User: The target is a PqqD family protein.

Target sequence: MSCVYRWGAQVESVSVDEEWLVMDPENMSMTKLEDVAAFIWSRLQMPCTIDALVSRVVVEFDVSRAQAESDVVQFLNELQVMGLVERND

Starting antibody Fv, numbered sequentially along each chain: VH: QVQLVQSGGEVKKPGASVKVSCKASGYNTKIGFISWVRQAPGQGLEWMGWIMIQFGLTKYAQKVQGRVSMTIDTHTSTANMELRSLRSDDTAVYYCAKLTVFYDSSGDEYDEAVWGQGTTVTVSS VL: DVVMTQSPLSLPVTLGQPASISCRSSQSVLDKQGETNLSWFQQRPGQSPRRLIYKVSNRDSGVPDRFSGSGSGTDFTLKISRVEAEDVGVYYCMQLYKGTWTFGGGTKVEIK

Folding the sequences together gives this model.
């Protein structure tokens, strides 16, 4: 029952100066990701479950699991609304 | 605070080529899009295309497809637009512009909207 | 292909009075997020264009609040609540769709 998330098939993204840029040339826009967001985004290059992402965030940023889960879920939802990630059941 | 300064005006004969340059300076010169828009005398704005700075990805207007090349020299932060096989109806002021919408990780947006001063290209026999 | 039609082509106005410029697209286009990417540009005599409004209603930095944009679907409007002498120029709408820009034909605002 674990959904996996990954970058959308047409996403183009590059790392610049410890940040990630997510490019959207169709809208002539870019999303700048840093800190925790950049970390999560970099992991989504491969399919990941929420639990896997949460576990990595807890270790990397020394935050409670409850806080990490809330942040990961909220961020993935925002990326999904922006069309930047795919969810597969 | 990005500024765009374009090369000087040019007079060309039909069949020649022209290269208009656009130098970016100030903040944020390494990311975003450089767009090119032209305006014939007494006419409206006409989009020619854009180039994405990081990858050099381009998109050209269908009307000039095959005659235009857009490049960027990231070392000098200079964009170039070359238009080949010039015709008299290519006489126009050519503008570069840096027009990009940026979002942060929270989805909050800010914009970049800066224009060069324009470069007059005259094509006459 | 999207075609943008502006009206009126020429708009003589009295200083201090409101002005309204219409822009109609040949089809309703939305990005992947369901939003319309329509901008308004001002070009004063002898100057480069300047963006006033992006994404229908968002005012660019430094643009006076007498300028406002609205609309949806195929019909869009730029309003100037109180025209000032510096507002003379040509106004263009532009729709961005799949990386392609389409400008309207322009509306010339003049003081009568």
């Amino acid at each position: 029952m674990s959904c996996v998330y990954r970058w959308g098939a047409q996403v183009e993204s590059v790392s610049v100066d410890e940040e990630w840029l997510v490019m959207d040339p169709e809208n002539m826009s870019m999303t700048k990701l840093e800190d925790v967001a950049a970390f999560i985004w970099s992991r989504l290059q491969m399919p990941c479950t929420i639990d896997a992402l949460v576990s990595r965030v807890v270790v990397e940023f020394d935050v409670s699991r409850a806080q990490a889960e809330s942040d990961v879920v909220q961020f993935l939802n925002e990326l999904q609304v922006m069309g930047l990630v795919e969810r597969n059941d | 605070q990005v500024q765009l300064v374009q090369s000087g005006g040019e007079v060309k004969k039909p069949g020649a080529s022209v290269k208009v340059s656009c130098k970016a300076s100030g903040y944020n010169t390494k990311i975003g899009f450089i767009s090119w828009v032209r305006q014939a005398p007494g006419q409206g704005l006409e989009w020619m295309g854009w180039i994405m700075i990081q990858f050099g990805l381009t998109k050209y207007a269908q009307k000039v497809q095959g005659r235009v090349s857009m490049t960027i020299d990231t070392h000098t932060s200079t964009a170039n637009m070359e238009l080949r096989s010039l015709r008299s109806d290519d006489t126009a002021v050519y503008y570069c512009a840096k027009l990009t919408v940026f979002y942060d990780s929270s989805g909050d947006e800010y914009d970049e909207a800066v224009w060069g001063q324009g470069t007059t290209v005259t094509v006459s026999s | 292909d999207v075609v943008m039609t502006q009206s009126p082509l020429s708009l003589p106005v009295t200083l201090g009075q409101p002005a309204s410029i219409s822009c109609r697209s040949s089809q309703s286009v939305l990005d992947k997020q369901g939003e319309t990417n329509l901008s308004w540009f001002q070009q004063r005599p002898g100057q480069s264009p300047r963006r006033l409004i992006y994404k229908v209603s968002n005012r660019d930095s430094g643009v006076p609040d007498r300028f406002s944009g609205s609309g949806s679907g195929t019909d869009f409007t730029l309003k100037i609540s109180r025209v000032e002498a510096e507002d003379v120029g040509v106004y263009y709408c532009m729709q961005l769709y799949k990386g392609t820009w389409t400008f309207g034909g322009g509306t010339k605002v003049e003081i009568k």

Reply: The structures and binding effects here are model predictions, so experiments might show something different.

User: What do heavy-chain L57K, L99Q and D104P do in the first round?

Reply: Leu57 rests on target Pro25, while Leu99 only grazes target Met28, and Asp104 target Thr31 and Lys32. Predicted binding is improved, making this the current lead. Lys57 forms a salt bridge with target Glu12, and the other two positions stay peripheral. The charge pairing is the likeliest reason, though it is not tested alone.

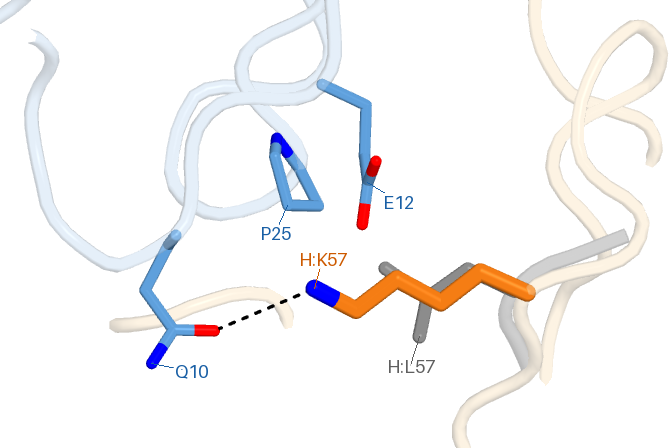
Heavy-chain L57K near target Glu12 and Pro25, with the old side chain in gray, the new one in orange and target residues in blue. Each close-up shows one of several predicted models, with close polar atoms joined by dashes; some don't hold up in repeat predictions, and the text doesn't count them.

User: What about heavy-chain W50E, F55Y and V101P?

Reply: Trp50 covers target Pro25 and Met28, Phe55 lies over target Glu12 to Val14 and Met23, and Val101 makes backbone hydrogen bonds with target Met28 and Met30. Predicted binding is sharply reduced, and the complex cannot be modelled reliably. Glutamate would put a charge against a nonpolar patch, and proline has no backbone NH to donate, so either could be responsible.

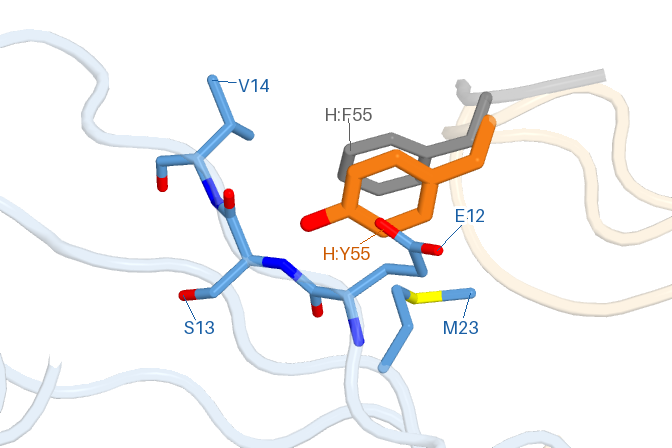
Heavy-chain F55Y, overlaid on the earlier pose, with target Glu12, Val14 and Met23.

User: And heavy-chain F33Y with F55D?

Reply: Phe33 contacts target Met23, Pro25 and Met28, and Phe55 still covers the patch around target Val14. Predicted binding is essentially unchanged, so the current lead stays. Tyr33 hydrogen-bonds to the backbone of target Asp24 and Ser29, while Asp55 gives up the ring's packing and sits near the like-charged target Glu12. A gain and a loss may be cancelling.

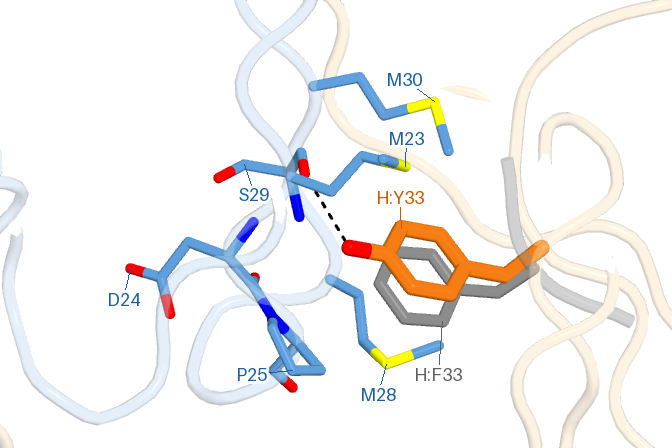
Heavy-chain F33Y among target Asp24, Pro25, Ser29 and Met30.

User: How do heavy-chain T100I and light-chain W101Y fare?

Reply: The threonine touches target Ser29, and the tryptophan target Met28. The pair is predicted to diminish binding and is dropped. Ile100 also reaches target Met30 and Tyr101 still meets Met28, but light-chain Gly99 loses its backbone hydrogen bond to target Glu26. That bond also vanishes in the previous round at no net cost, so the contacts give no clear explanation.

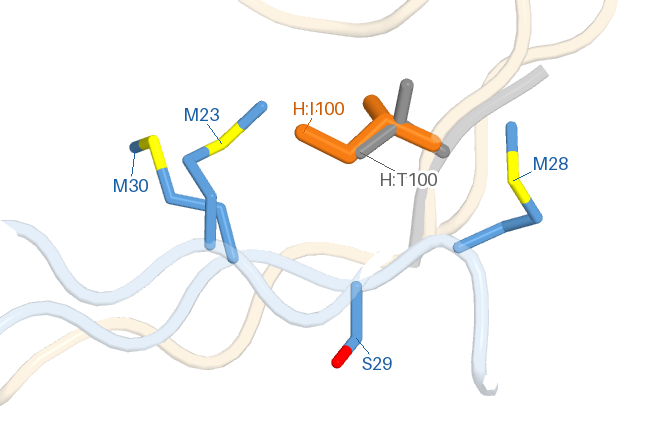
Heavy-chain T100I beside target Ser29 and Met30.

User: What happens with heavy-chain W50V and M52L?

Reply: Trp50 spans target Pro25 and Met28, and Met52 touches target Glu12, Met23 and Pro25. Predicted binding is reduced, and neither edit is kept. Val50 retains only Met28 and Leu52 only Met23, so both withdraw from Pro25. Valine is probably too small to replace the broad indole ring.

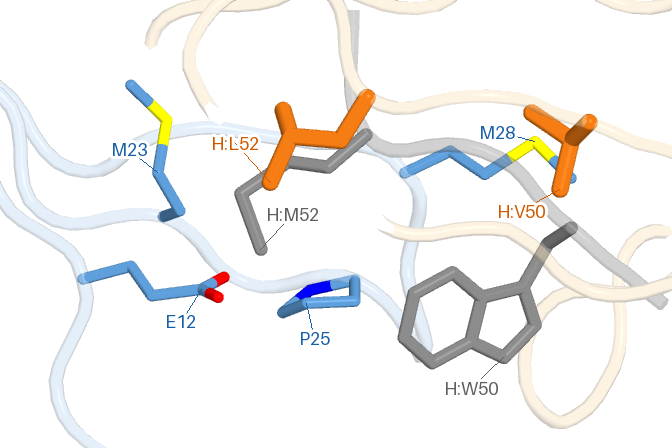
Heavy-chain W50V and M52L near target Met23, Pro25 and Met28.

User: What about heavy-chain V101F, F102I and Y103A?

Reply: This part of CDR-H3 pairs with a target strand. Val101 bonds to the backbone of target Met28 and Met30, and Phe102 leans on Met30. Tyr103 bonds to the backbone of target Met30 and Lys32 and packs against Ser29, Thr31 and Met82. The set is predicted to diminish binding and is discarded. Phe101 and Ile102 preserve the old contacts, but Ala103 keeps only the Met30 bond, and heavy-chain Ser105 lets go of target Glu34. Losing the tyrosine ring plausibly loosens the pairing.

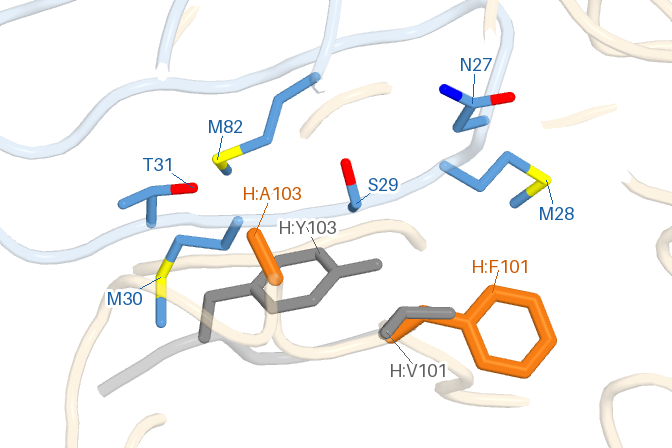
Heavy-chain V101F and Y103A along target Met28 to Thr31 and Met82.

User: How about heavy-chain I31Y and Q54F?

Reply: Ile31 touches target Met30, while Gln54 just brushes target Leu21. Together the edits are predicted to boost binding, and this becomes the current lead. Tyr31 covers both Leu21 and Met30, and Phe54 settles on target Val14. The rings likely bury more of this hydrophobic strand surface, though their separate shares are unknown.

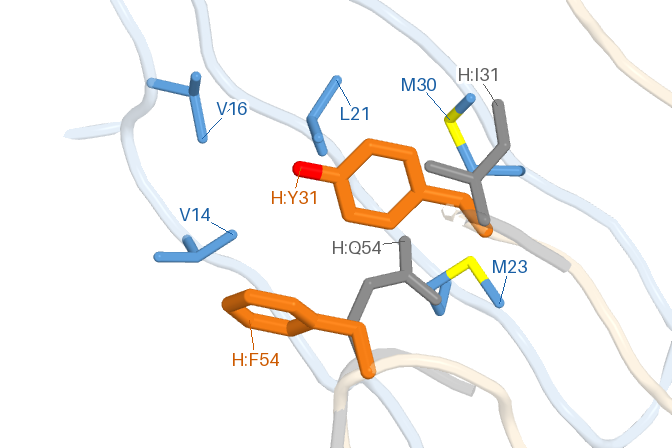
Heavy-chain I31Y and Q54F with target Val14, Leu21 and Met30.

User: What comes of heavy-chain M52N and light-chain Q33N?

Reply: Met52 lies against target Glu12, Met23 and Pro25, and Gln33 only skims target Asn27 and Val81 to Gly83. Predicted binding is improved, so both edits join the current lead. Light-chain Asn33 packs against target Val81 and hydrogen-bonds to its backbone. Heavy-chain Asn52 touches only Met23, but heavy-chain Phe54 and Phe55 now reach target Leu21, and Phe33 reaches target Met30. The new bond, closer seating of the rings, or both could account for the gain.

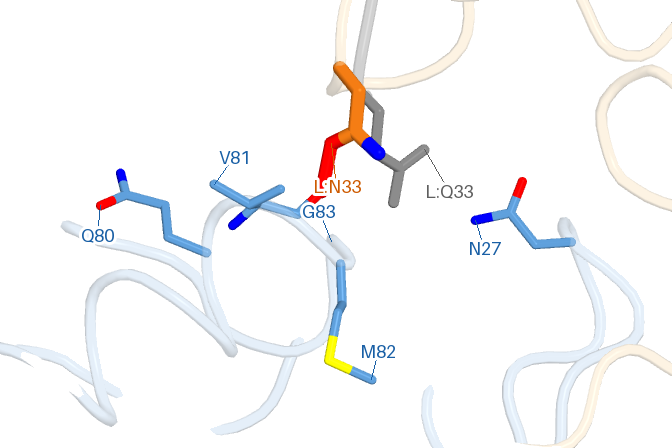
Light-chain Q33N near target Val81, Met82 and Gly83.

User: And heavy-chain K57R and V101N with light-chain N33Q?

Reply: Lys57 pairs with target Glu12, Val101 bonds to the backbone of target Met28 and Met30, and Asn33 to that of target Val81. Predicted binding is about the same, and the current lead stands. Arg57 preserves the salt bridge, Asn101 loses the Met28 bond, and Gln33 bonds to the backbone of both target Val81 and Met82. Either positive side chain seems to suit Glu12, and either amide the helix end.

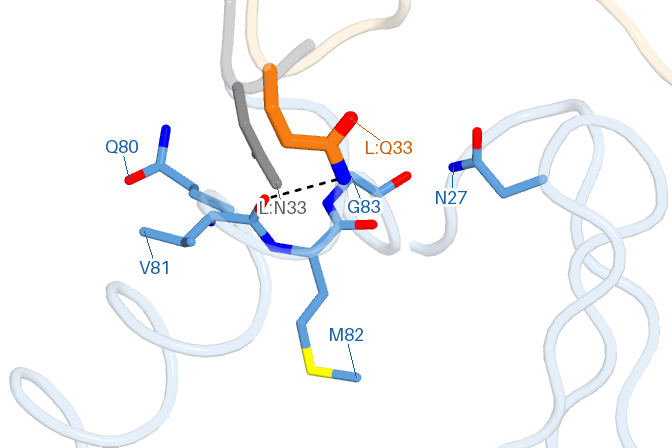
Light-chain N33Q beside target Val81 and Met82.

User: What do heavy-chain F33L, F54H and K57Y do?

Reply: Phe33 nestles among target Met23, Pro25 and Met28 to Met30. Phe54 covers target Val14 and Leu21, and Lys57 holds target Glu12. Predicted binding is greatly reduced, with no trustworthy pose, and the edits are dropped. They remove a central ring, make another more polar and eliminate the salt bridge, any of which could matter.

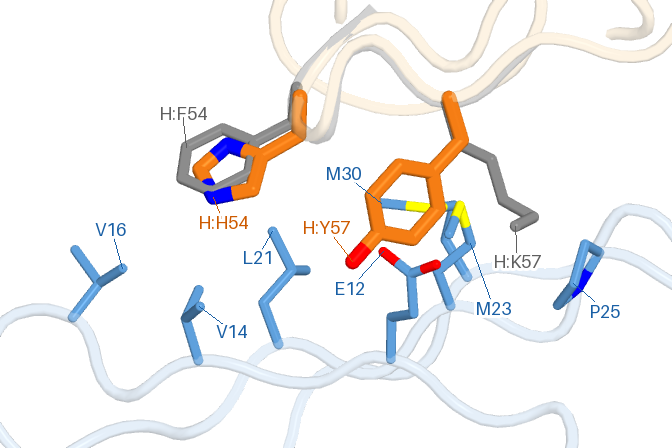
Heavy-chain F54H and K57Y, overlaid on the earlier pose, with target Glu12, Val14 and Leu21.

User: What about heavy-chain W50L and light-chain K32N?

Reply: Trp50 sits on target Pro25 and Met28, and Lys32 hydrogen-bonds to the backbone of target Gly83. These edits are predicted to diminish binding severely and are not kept. Leu50 hardly reaches Met28, Asn32 touches target Asn27 instead of Gly83, and light-chain Asn33 loses target Val81. The shorter side chains appear to weaken both the central packing and the hold on the helix end.

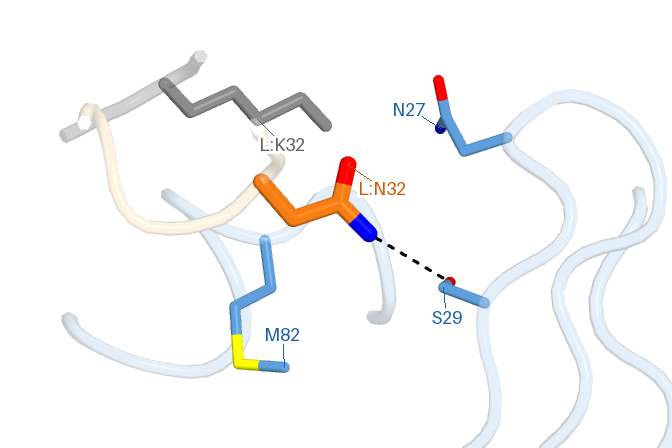
Light-chain K32N near target Asn27, with the old binder overlaid on the new pose.

User: How do heavy-chain F55Y and F102L turn out?

Reply: Phe55 contacts target Glu12 to Val14, Leu21, Met23 and Met30, and Phe102 also touches Met30. Predicted binding is strongly reduced, so the current lead remains. Tyr55 loses Leu21 and Met30, and heavy-chain Phe33 and Phe54 shed some packing. Leu102 keeps Met30 and adds target Lys32. New polar contacts to target Asp17 and Glu19 do not compensate. The hydroxyl may displace the ring cluster, but F55D was tolerated alongside F33Y in an earlier lead, so polarity alone is not an explanation, and F102L may contribute.

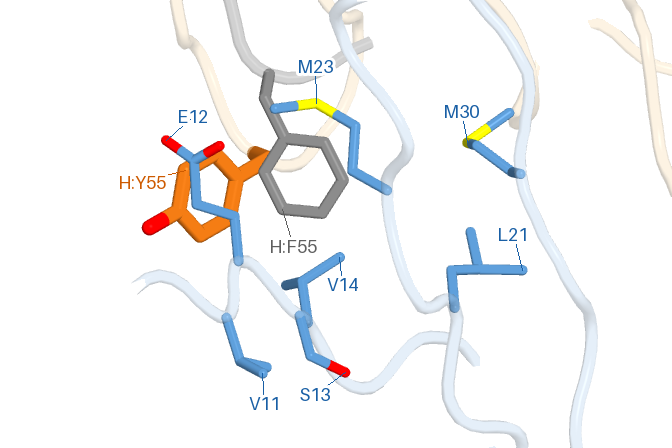
Heavy-chain F55Y with target Val14, Leu21, Met23 and Met30.

User: And light-chain K32T with L96Y?

Reply: Lys32 bonds to the backbone of target Gly83, and Leu96 rests against target Asn27 and Met28. Predicted binding is reduced, and both edits are set aside. Tyr96 keeps the same partners, but Thr32 bonds to Asn27 instead, and light-chain Asn33 again loses target Val81. Lysine's reach may help hold this loop at the helix end.

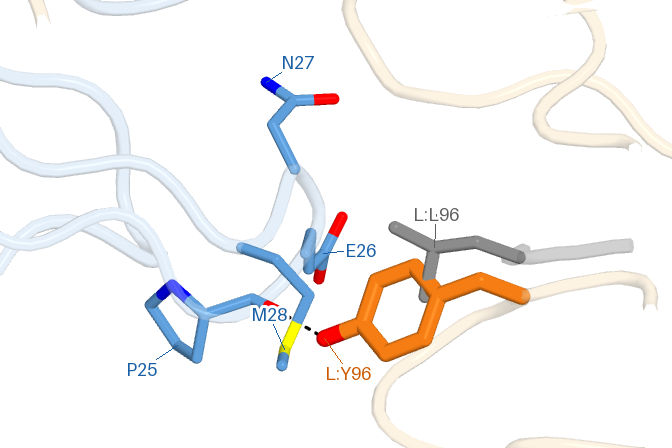
Light-chain L96Y beside target Asn27 and Met28.

User: What if light-chain L96Y comes with heavy-chain S105L?

Reply: Leu96 contacts target Asn27 and Met28, while Ser105 hydrogen-bonds to target Glu34 and the backbone of target Lys32. This combination is predicted to diminish binding and is not carried forward. Leu105 trades both bonds for contact with target Leu33, and light-chain Gly99 loses its bond to target Glu26. Leucine's side chain cannot hydrogen-bond, which may explain the drop, although Tyr96 is common to both recent losses.

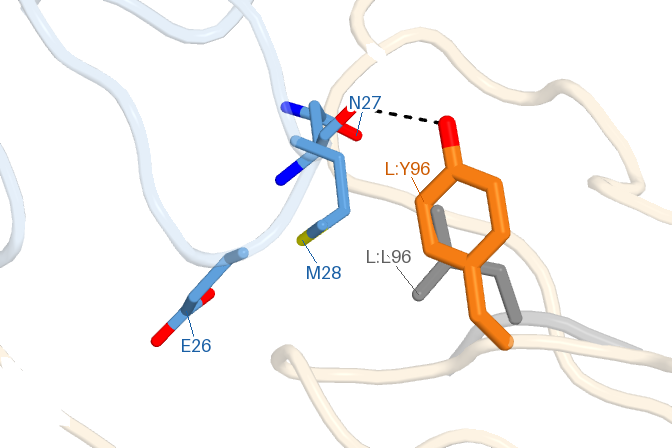
Light-chain L96Y with target Glu26, Asn27 and Met28.

User: How about heavy-chain N52K and S105N with light-chain N33S?

Reply: Asn52 touches target Met23, Ser105 bonds to target Lys32 and Glu34, and Asn33 bonds to target Val81. Predicted binding is heavily reduced and the pose is too uncertain to interpret, so the edits are dropped. A long, charged lysine may fit poorly among the rings around Met23, but the other edits also alter hydrogen-bonding residues.

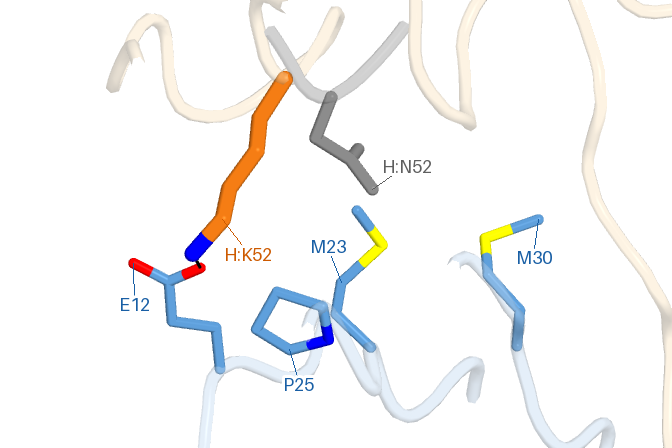
Heavy-chain N52K near target Glu12, Met23 and Pro25.

User: What do heavy-chain Y31W and light-chain N33K do?

Reply: Tyr31 covers target Leu21 and Met30, and Asn33 bonds to the backbone of target Val81. Predicted binding is effectively unchanged, and the current lead is retained. Trp31 keeps Leu21 and exchanges Met30 for target Lys32. Lys33 packs against target Val81 and Met82 without the hydrogen bond, suggesting that this bond is replaceable.

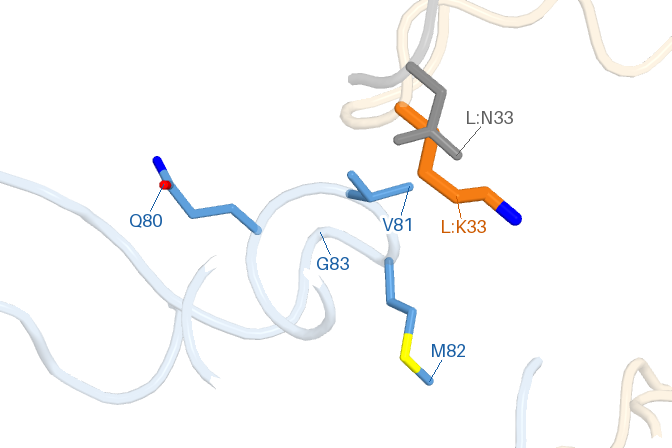
Light-chain N33K beside target Val81 and Met82.

User: Which design is best overall?

Reply: The one from round eight, with predicted binding greatly improved over the start and a confidently modelled interface. It carries heavy-chain I31Y, M52N, Q54F, L57K, L99Q and D104P, plus light-chain Q33N.

Final sequence: VH: QVQLVQSGGEVKKPGASVKVSCKASGYNTKYGFISWVRQAPGQGLEWMGWINIFFGKTKYAQKVQGRVSMTIDTHTSTANMELRSLRSDDTAVYYCAKQTVFYPSSGDEYDEAVWGQGTTVTVSS VL: DVVMTQSPLSLPVTLGQPASISCRSSQSVLDKNGETNLSWFQQRPGQSPRRLIYKVSNRDSGVPDRFSGSGSGTDFTLKISRVEAEDVGVYYCMQLYKGTWTFGGGTKVEIK

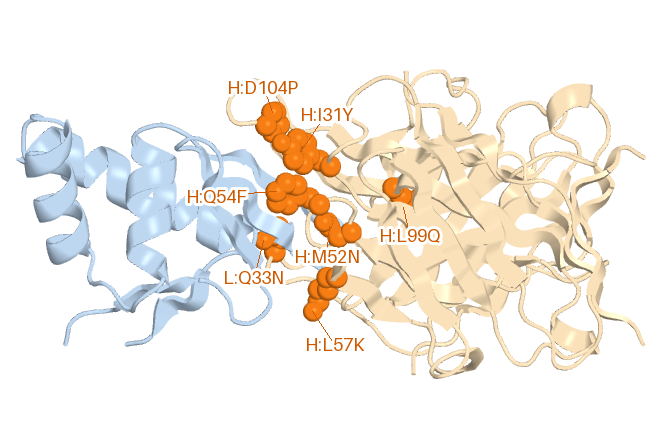
The final complex, with the target in pale blue, the binder in pale orange and side chains that differ from the start as orange spheres.

User: What does this target want from a binder?

Reply: The predictions favor aromatic cover over target Val14, Leu21, Met23, Pro25, Met28 and Met30, supplied by heavy-chain Tyr31, Phe33, Trp50, Phe54 and Phe55. Compact heavy-chain Asn52 fits among them, and lysine or arginine at heavy-chain 57 complements target Glu12.

They also favor backbone pairing with target Met28, Met30 and Lys32 through heavy-chain 101, 103 and 105, with a tyrosine ring at 103 and a small serine at 105 for target Glu34. Light-chain Leu96 and Trp101 flank target Met28, and light-chain Lys32 reaches target Gly83. Light-chain 33 accepts asparagine, glutamine or lysine near target Val81.

Every variant that replaces heavy-chain Trp50 or Ser105, or shortens light-chain Lys32, has reduced predicted binding. So do those with heavy-chain F55Y, V101P, Y103A or N52K, or light-chain L96Y. These are the changes to avoid, though each comes with other edits and none can be blamed alone.